Designing a helical minibinder against a PIN family toxin

A phenylalanine on one of the target's helices offered its aromatic ring as a docking surface, beside a patch of leucines bordered by charged side chains. The target was a putative PIN family toxin component of a toxin-antitoxin system from Thermotogota, and its partner was a 73-residue minibinder. Every structure and binding verdict here came from computation, not from experiment.

Target sequence: MKIVVDTNVIISGLLKPRSHPAKILNSILFGEVRTCADSRIIDEYRNVLLRDKFSFPKEDVDSLISYLESTSILVSPPPVPFKIKDPGDMPFIEVAYYLHVPVVTGNVRHFKGLQEIKIFTPTEFLIFCRGYRENLSKQERKPN

Starting binder: DDDDDDDDDDDDESDDEFLKRLIERFYKRVQELIAAIQKEPDPEEKKKLLKELVVAIRWFFRYMFLYLRRARQ

The predicted pose of the binder on its target:
């Protein structure tokens, strides 16, 4: 399973260790869900997570960013053939569109109306993953 | 199913059972990474696996600590 992760999901996962965003972050750390990114996305993760207002331990942020740099599918996507409302969303949308993978975000309204890529809330993504996993098991184990 | 689809309600649906499963999964991940590091001949790939190991260990302890604090309440 491959996704683009909005920075707010990582923030929420760190702030609320038992939340749906934290479950997604944990699945990434288990190697069960793979992230897709580019250098702009990784730089944003680093810059935002290190802001003083969050008080995240620097070593935790550094280890997480190093992990994401080493395990993500890193690309250099071209611009998309459609207008993007918020320039801050551009890297996430461009990577997701280029790789044909969904974006997972805590704030879907930033992506409202965008039909060229799939957008999940953390909850929707977790539900999708359970359904996907169950259907895959049926296809590979049952028939014959 | 301890991880049921109700997961992360405010209720302790077995928040303890949820935490136990996460702790066990991180422990398994740590073991997998240690084994992969032992088998990896390429120093640069080994460095990448070590980064994965560090974060898996940090998250293992984060959830272990939460579990133990809840058990004492």

In the binder's second helix, Leu22, Arg25, Phe26 and Arg29 gathered around that ring, target Phe30. The third helix laid Trp59 against target Leu14 and Leu29, while its Arg58 and Arg62 formed salt bridges with target Asp60. Each variant was made from the best design so far, called the parent, and compared with it. All mutations were in the binder.

The first variant combined Asp4 to Asn, Arg29 to Asn and Tyr63 to Phe, and was predicted to impair binding greatly. In the parent, Asp4 had no steady contact, Arg29 lay against target Phe30, and Tyr63 hydrogen-bonded to target Asn26. The variant could not be placed confidently. Losing the long arginine or the tyrosine hydroxyl could have mattered, but their effects were not separated.

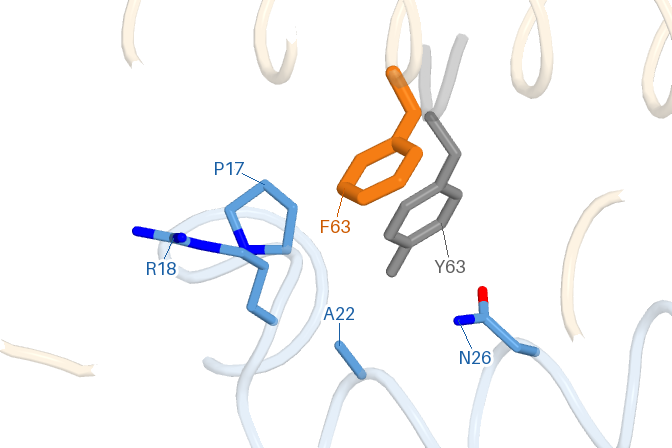
Tyr63 to Phe on the parent's pose, with the old side chain gray, the new one orange, and target Pro17, Arg18, Ala22 and Asn26 blue. These views use one predicted model apiece and draw its polar contacts as dashes; the discussion ignores those that don't recur across predictions.

Arg29 to Pro, Lys51 to Ile and Arg70 to Tyr together were also predicted to impair binding severely. On the third helix, Lys51 had only grazed target Ser66, and Arg70 had no regular partner. No reliable pose emerged. Proline was a plausible cause, since it removed a side chain resting on target Phe30 and tends to break helices.

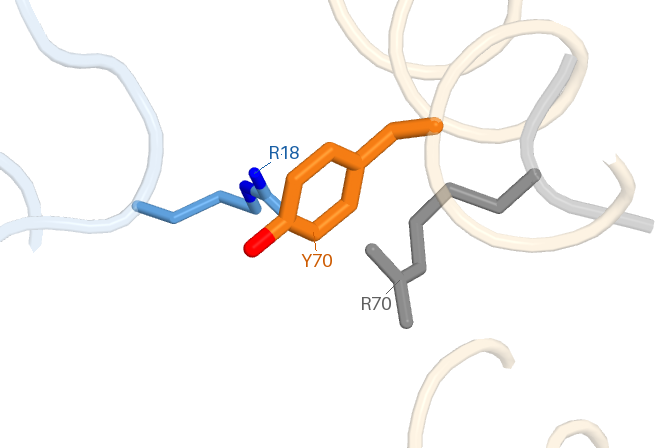
Arg70 to Tyr on the parent's pose, near target Arg18.

With Asp8 to Leu and Tyr63 to Trp, predicted binding was essentially unchanged. Position 8, in the first helix, traded a glancing contact with target Lys23 for packing against target His20. The larger ring at 63 kept a hydrogen bond to target Asn26 and reached target Gly13, Leu14 and Ala22. The binder shifted, however, and gains may have been offset by losses such as the contact between its Val55 and target Leu29. The parent was retained.

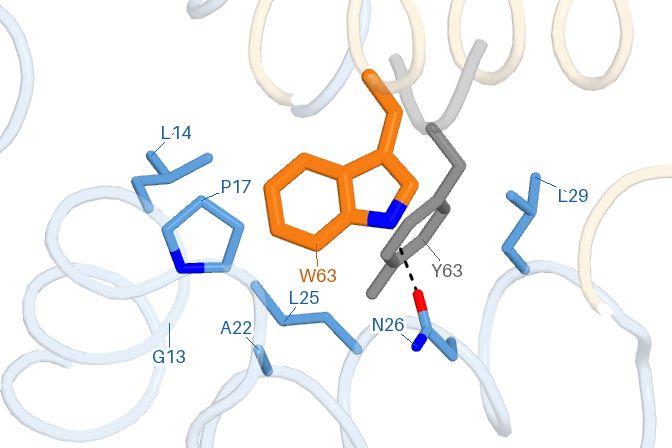
Tyr63 to Trp in the variant's pose, among target Gly13, Leu14, Pro17, Ala22 and Asn26.

Pairing Leu19 to Val with Arg70 to Ala was predicted to impair binding. Neither original residue had steadily touched the target, and Ala70 merely brushed target Pro17. Yet the pose moved, and binder Phe26, Val55 and Arg58 each lost packing. Valine, which favors helices less than leucine, may have altered the second helix.

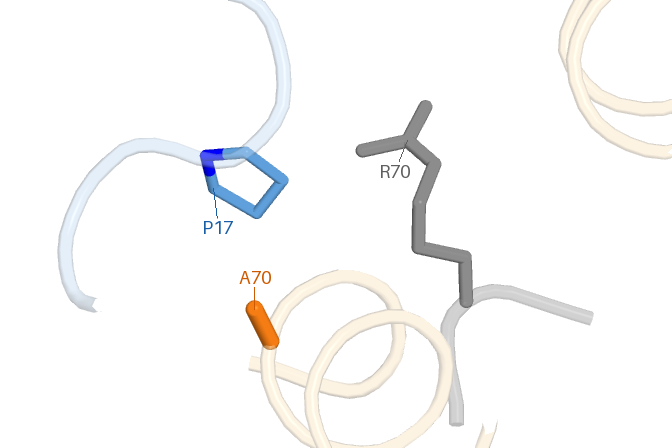
Arg70 to Ala in the variant's pose, beside target Pro17.

Lys51 to Glu with Arg58 to Ile was predicted to impair binding sharply. Lys51 had been peripheral, whereas Arg58 had leaned on target Glu59 and paired with target Asp60. The variant had no dependable pose, but removing positive charges and adding a negative one probably suited this acidic stretch poorly.

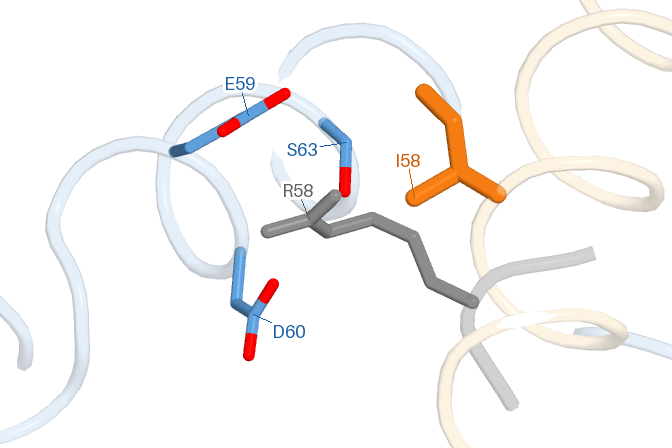
Arg58 to Ile, facing target Glu59, Asp60 and Ser63.

Next came Val55 to Ala and Arg58 to Lys, jointly predicted to impair binding. Val55 had sat against target Leu29, Ser63 and Tyr67, and the new contacts were uncertain. Lysine kept the charge at 58 but lacked arginine's flat guanidinium group, which pairs well with a carboxylate such as that of target Asp60. Neither mutation could be blamed alone.

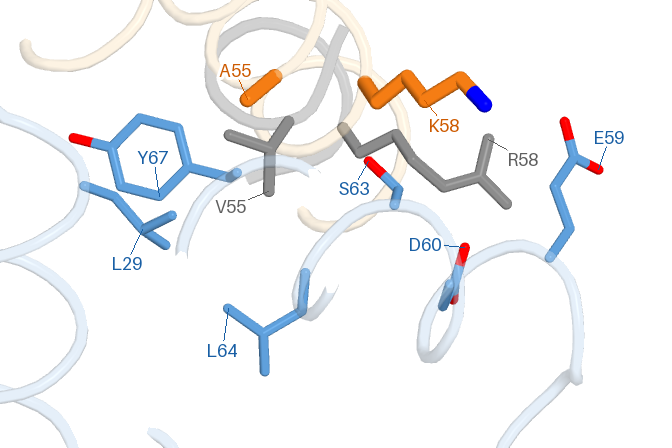
Val55 to Ala and Arg58 to Lys, with target Leu29, Glu59, Asp60, Ser63, Leu64 and Tyr67.

A variant carrying Phe18 to Ile, Leu22 to Met and Arg70 to Pro was predicted to impair binding. Phe18 had skimmed target Arg18 and Lys23, Leu22 had rested on target Phe30, and Arg70 had been free. Without a trustworthy pose, altered packing on the second helix could not be distinguished from proline disturbing the third.

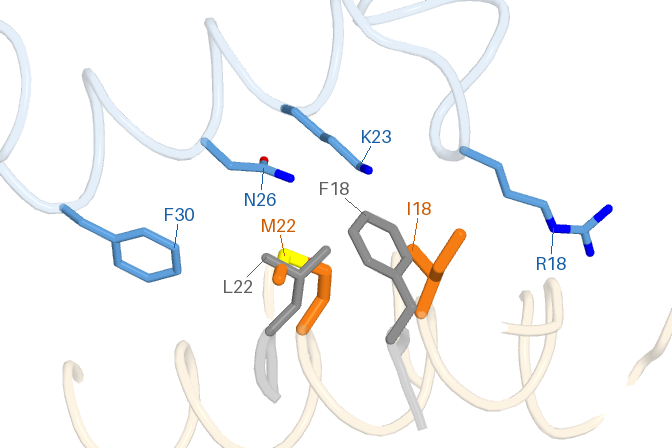
Leu22 to Met and Phe18 to Ile, near target Arg18, Lys23, Asn26 and Phe30.

Arg62 to Thr, on its own, was predicted to impair binding greatly. The arginine had formed a salt bridge with target Asp60, which a short, neutral threonine could not reproduce. No convincing pose remained, suggesting that this charge pair helped anchor the third helix.

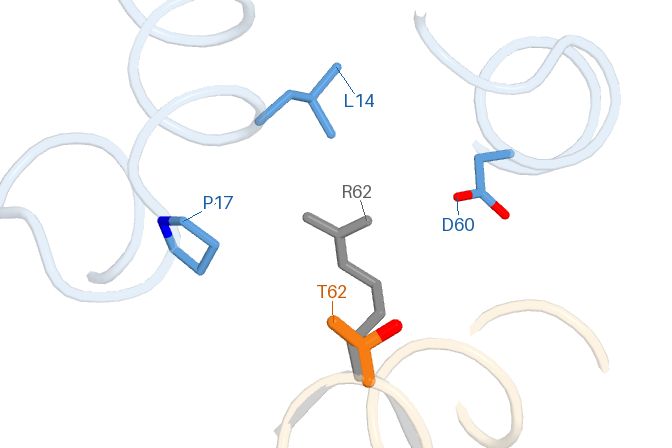
Arg62 to Thr on the parent's pose, with target Leu14, Pro17 and Asp60.

Glu13 to Leu, in the loop before the second helix, was predicted to improve binding greatly. Glu13 had made no lasting contact, but Leu13 and binder Asp10 both gained backbone hydrogen bonds to target Arg18. A leucine side chain cannot make such bonds, so the benefit was probably indirect: removing a charge from this very acidic segment may have let its backbone settle against the target. This variant became the parent.

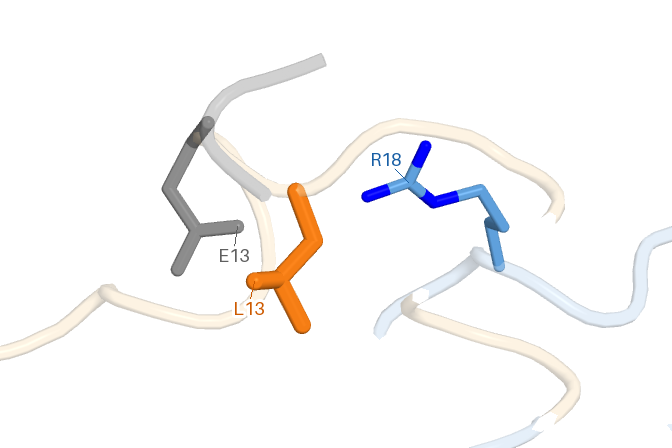
Glu13 to Leu, beside target Arg18.

Phe18 to Tyr, Trp59 to Phe and Arg72 to Ala were together predicted to improve binding, and all were carried forward. Position 18, which in this parent lay against target Pro17 and Arg18, kept only the arginine. Phe59 held on to target Leu14 and Leu29 but no longer pressed on target Asp60, while position 72 stayed out of contact. Elsewhere, binder Asp11 paired with target Lys23 and binder Val55 reached target Leu64. The smaller ring may have fitted the leucine patch better, although it was not tested alone.

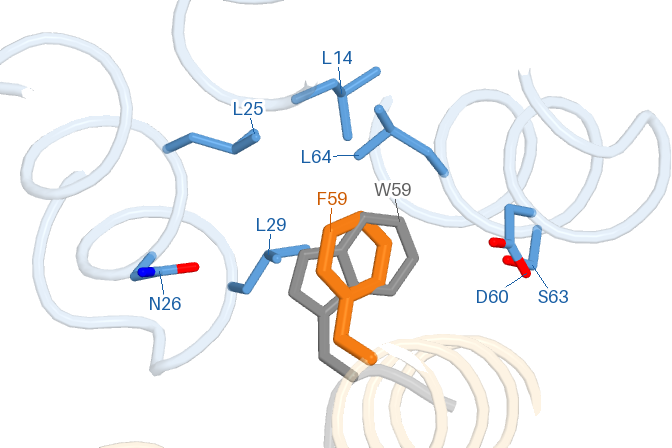
Trp59 to Phe, surrounded by target Leu14, Leu25, Leu29, Asp60 and Leu64.

Leu50 to Thr left predicted binding about the same and was not kept. Neither side chain at this third-helix position engaged the target, consistent with its tolerance of a more polar residue.

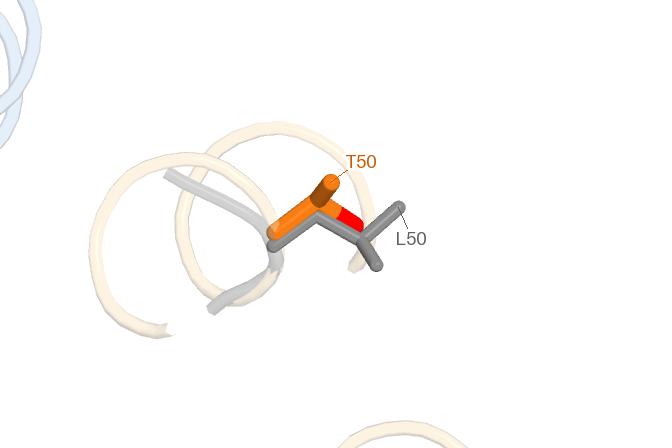
Leu50 to Thr, with no target residue close enough to draw.

The combination of Leu13 to Gln and Arg25 to Phe was predicted to impair binding severely. Leu13 had made its backbone bond to target Arg18, while Arg25 had both covered target Phe30 and paired with target Glu32. Phenylalanine could offer packing but no salt bridge. Because the variant's placement was uncertain, a disturbed loop was also possible.

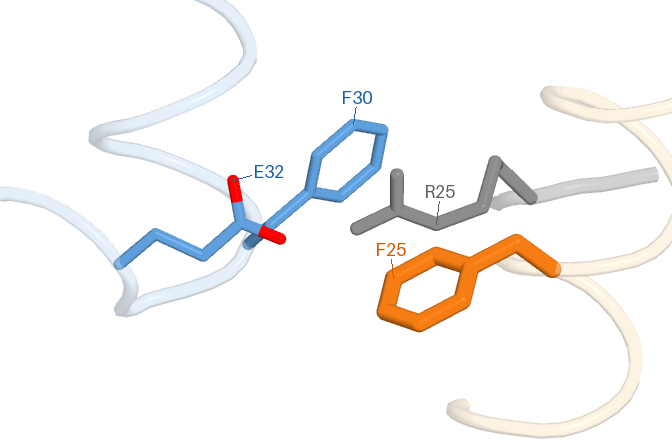
Arg25 to Phe on the parent's pose, with target Phe30 and Glu32.

Changing Leu22 to Lys was predicted to impair binding greatly. In this parent, Leu22 only lightly touched target Asn26 and Phe30, and lysine still brushed the former. Such small differences did not explain the result. A charge may have been costly here, or leucine may have supported the binder's own fold.

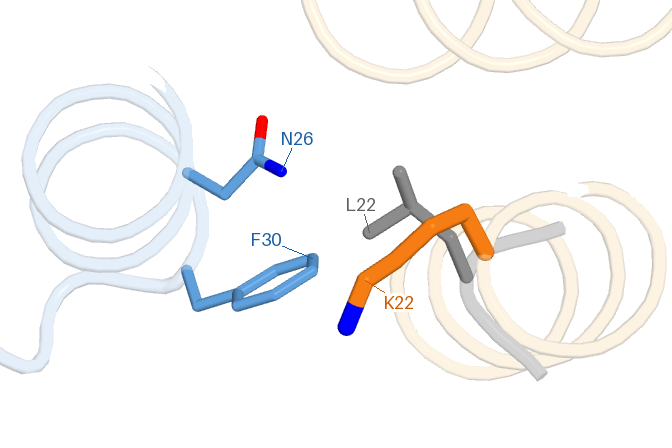
Leu22 to Lys, near target Asn26 and Phe30.

Glu52 to Phe with Val55 to Tyr was predicted to impair binding by a wide margin. Glu52 had lain along target Tyr67 and Thr71, and Val55 had nestled among target Leu29, Ser63, Leu64 and Tyr67. No credible pose was found, perhaps because the bulky rings did not fit between closely packed helices.

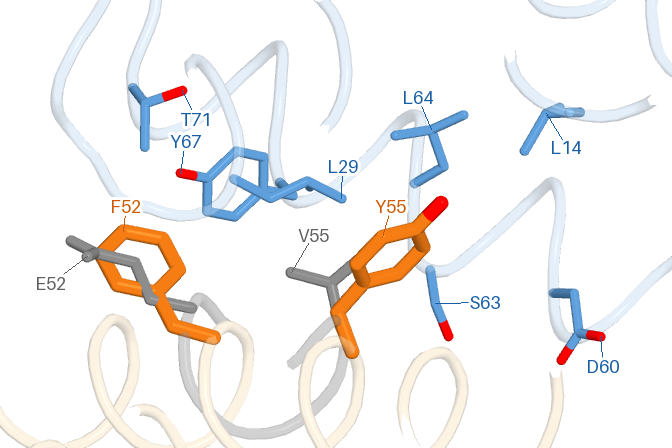
Val55 to Tyr and Glu52 to Phe, opposite target Leu29, Ser63, Leu64, Tyr67 and Thr71.

Leu66 to Tyr made no appreciable difference to predicted binding. The ring turned a marginal contact with target Pro17 into fuller packing, but this edge of the interface apparently offered little reward. The parent stayed.

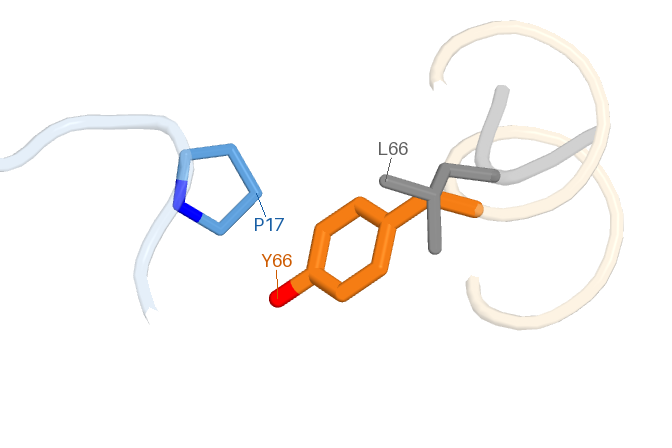
Leu66 to Tyr, beside target Pro17.

Glu52 to Met with Val55 to Ala was predicted to improve binding, giving a new parent. Met52 kept the contacts with target Tyr67 and Thr71, using a flexible, uncharged side chain. Ala55 retained target Ser63 and Tyr67 but released target Leu29 and Leu64, and binder Phe59 now reached that Leu64. Binder Asp11 lost its salt bridge. Methionine may have suited the aromatic surface while alanine made room. Alanine had also appeared in the unfavorable variant with Lys58, so its value evidently could not be judged apart from its partners.

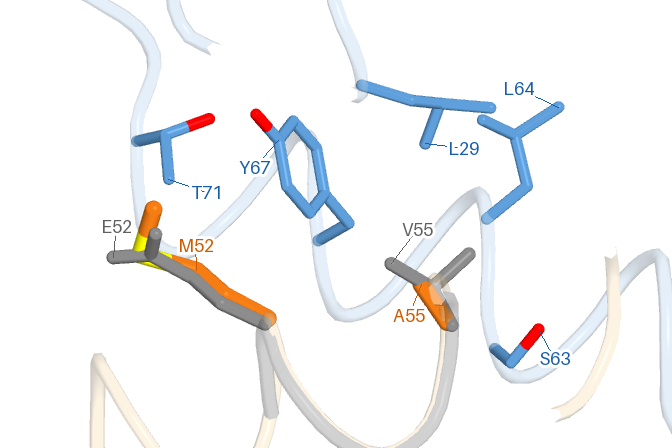
Val55 to Ala and Glu52 to Met, opposite target Leu29, Ser63, Leu64, Tyr67 and Thr71.

Predicted binding held about level with Asp7 to Glu and Lys48 to Ile, which were not adopted. Position 7 switched its salt bridge from target Lys23 to target Arg133, and position 48 stayed against target Ser70, seemingly an even exchange.

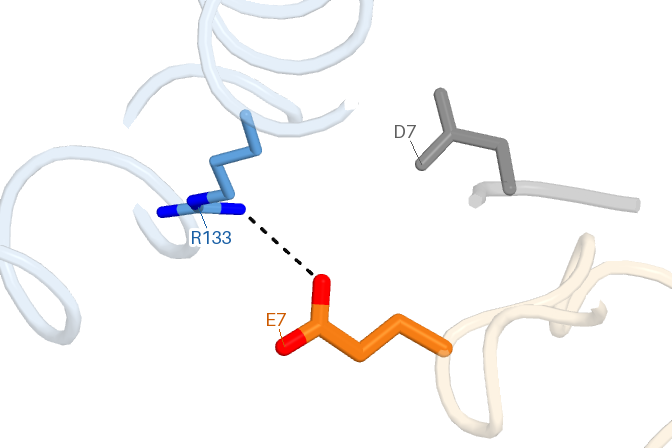
Asp7 to Glu in the variant's pose, with target Arg133.

The best design carried Glu13 to Leu, Phe18 to Tyr, Glu52 to Met, Val55 to Ala, Trp59 to Phe and Arg72 to Ala. It was predicted to bind far better than the start, with a confidently modelled interface.

Final binder: DDDDDDDDDDDDLSDDEYLKRLIERFYKRVQELIAAIQKEPDPEEKKKLLKMLVAAIRFFFRYMFLYLRRAAQ

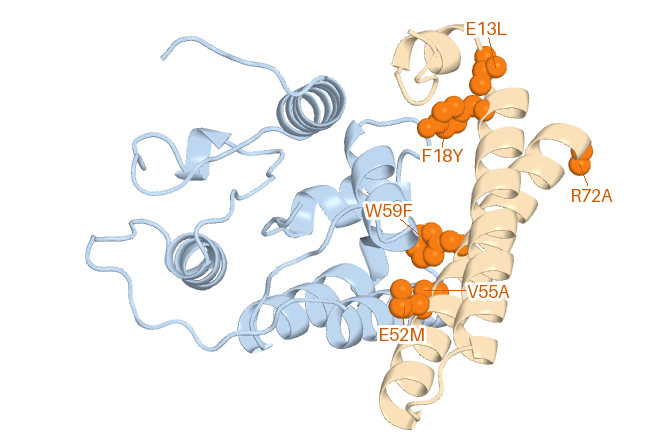
The final complex, with the target pale blue, the binder pale orange and the mutated side chains as orange spheres.

Overall, the predictions favored a compact hydrophobic center, with binder Phe59 on target Leu14, Leu29 and Leu64, a small residue at 55, and methionine at 52 along target Tyr67. Beside it, they favored arginines at 58 and 62 facing target Asp60. Binder Arg25, Phe26 and Arg29 remained around target Phe30, and an aromatic residue at 63 hydrogen-bonded to target Asn26. The clearest single gain came from leucine in place of glutamate at 13, where the loop met target Arg18. The predictions argued against removing Arg62 or placing lysine at 22 and, on the weaker evidence of combined mutations, against replacing the other interface arginines, putting prolines in the helices, or crowding 52 and 55 with large rings.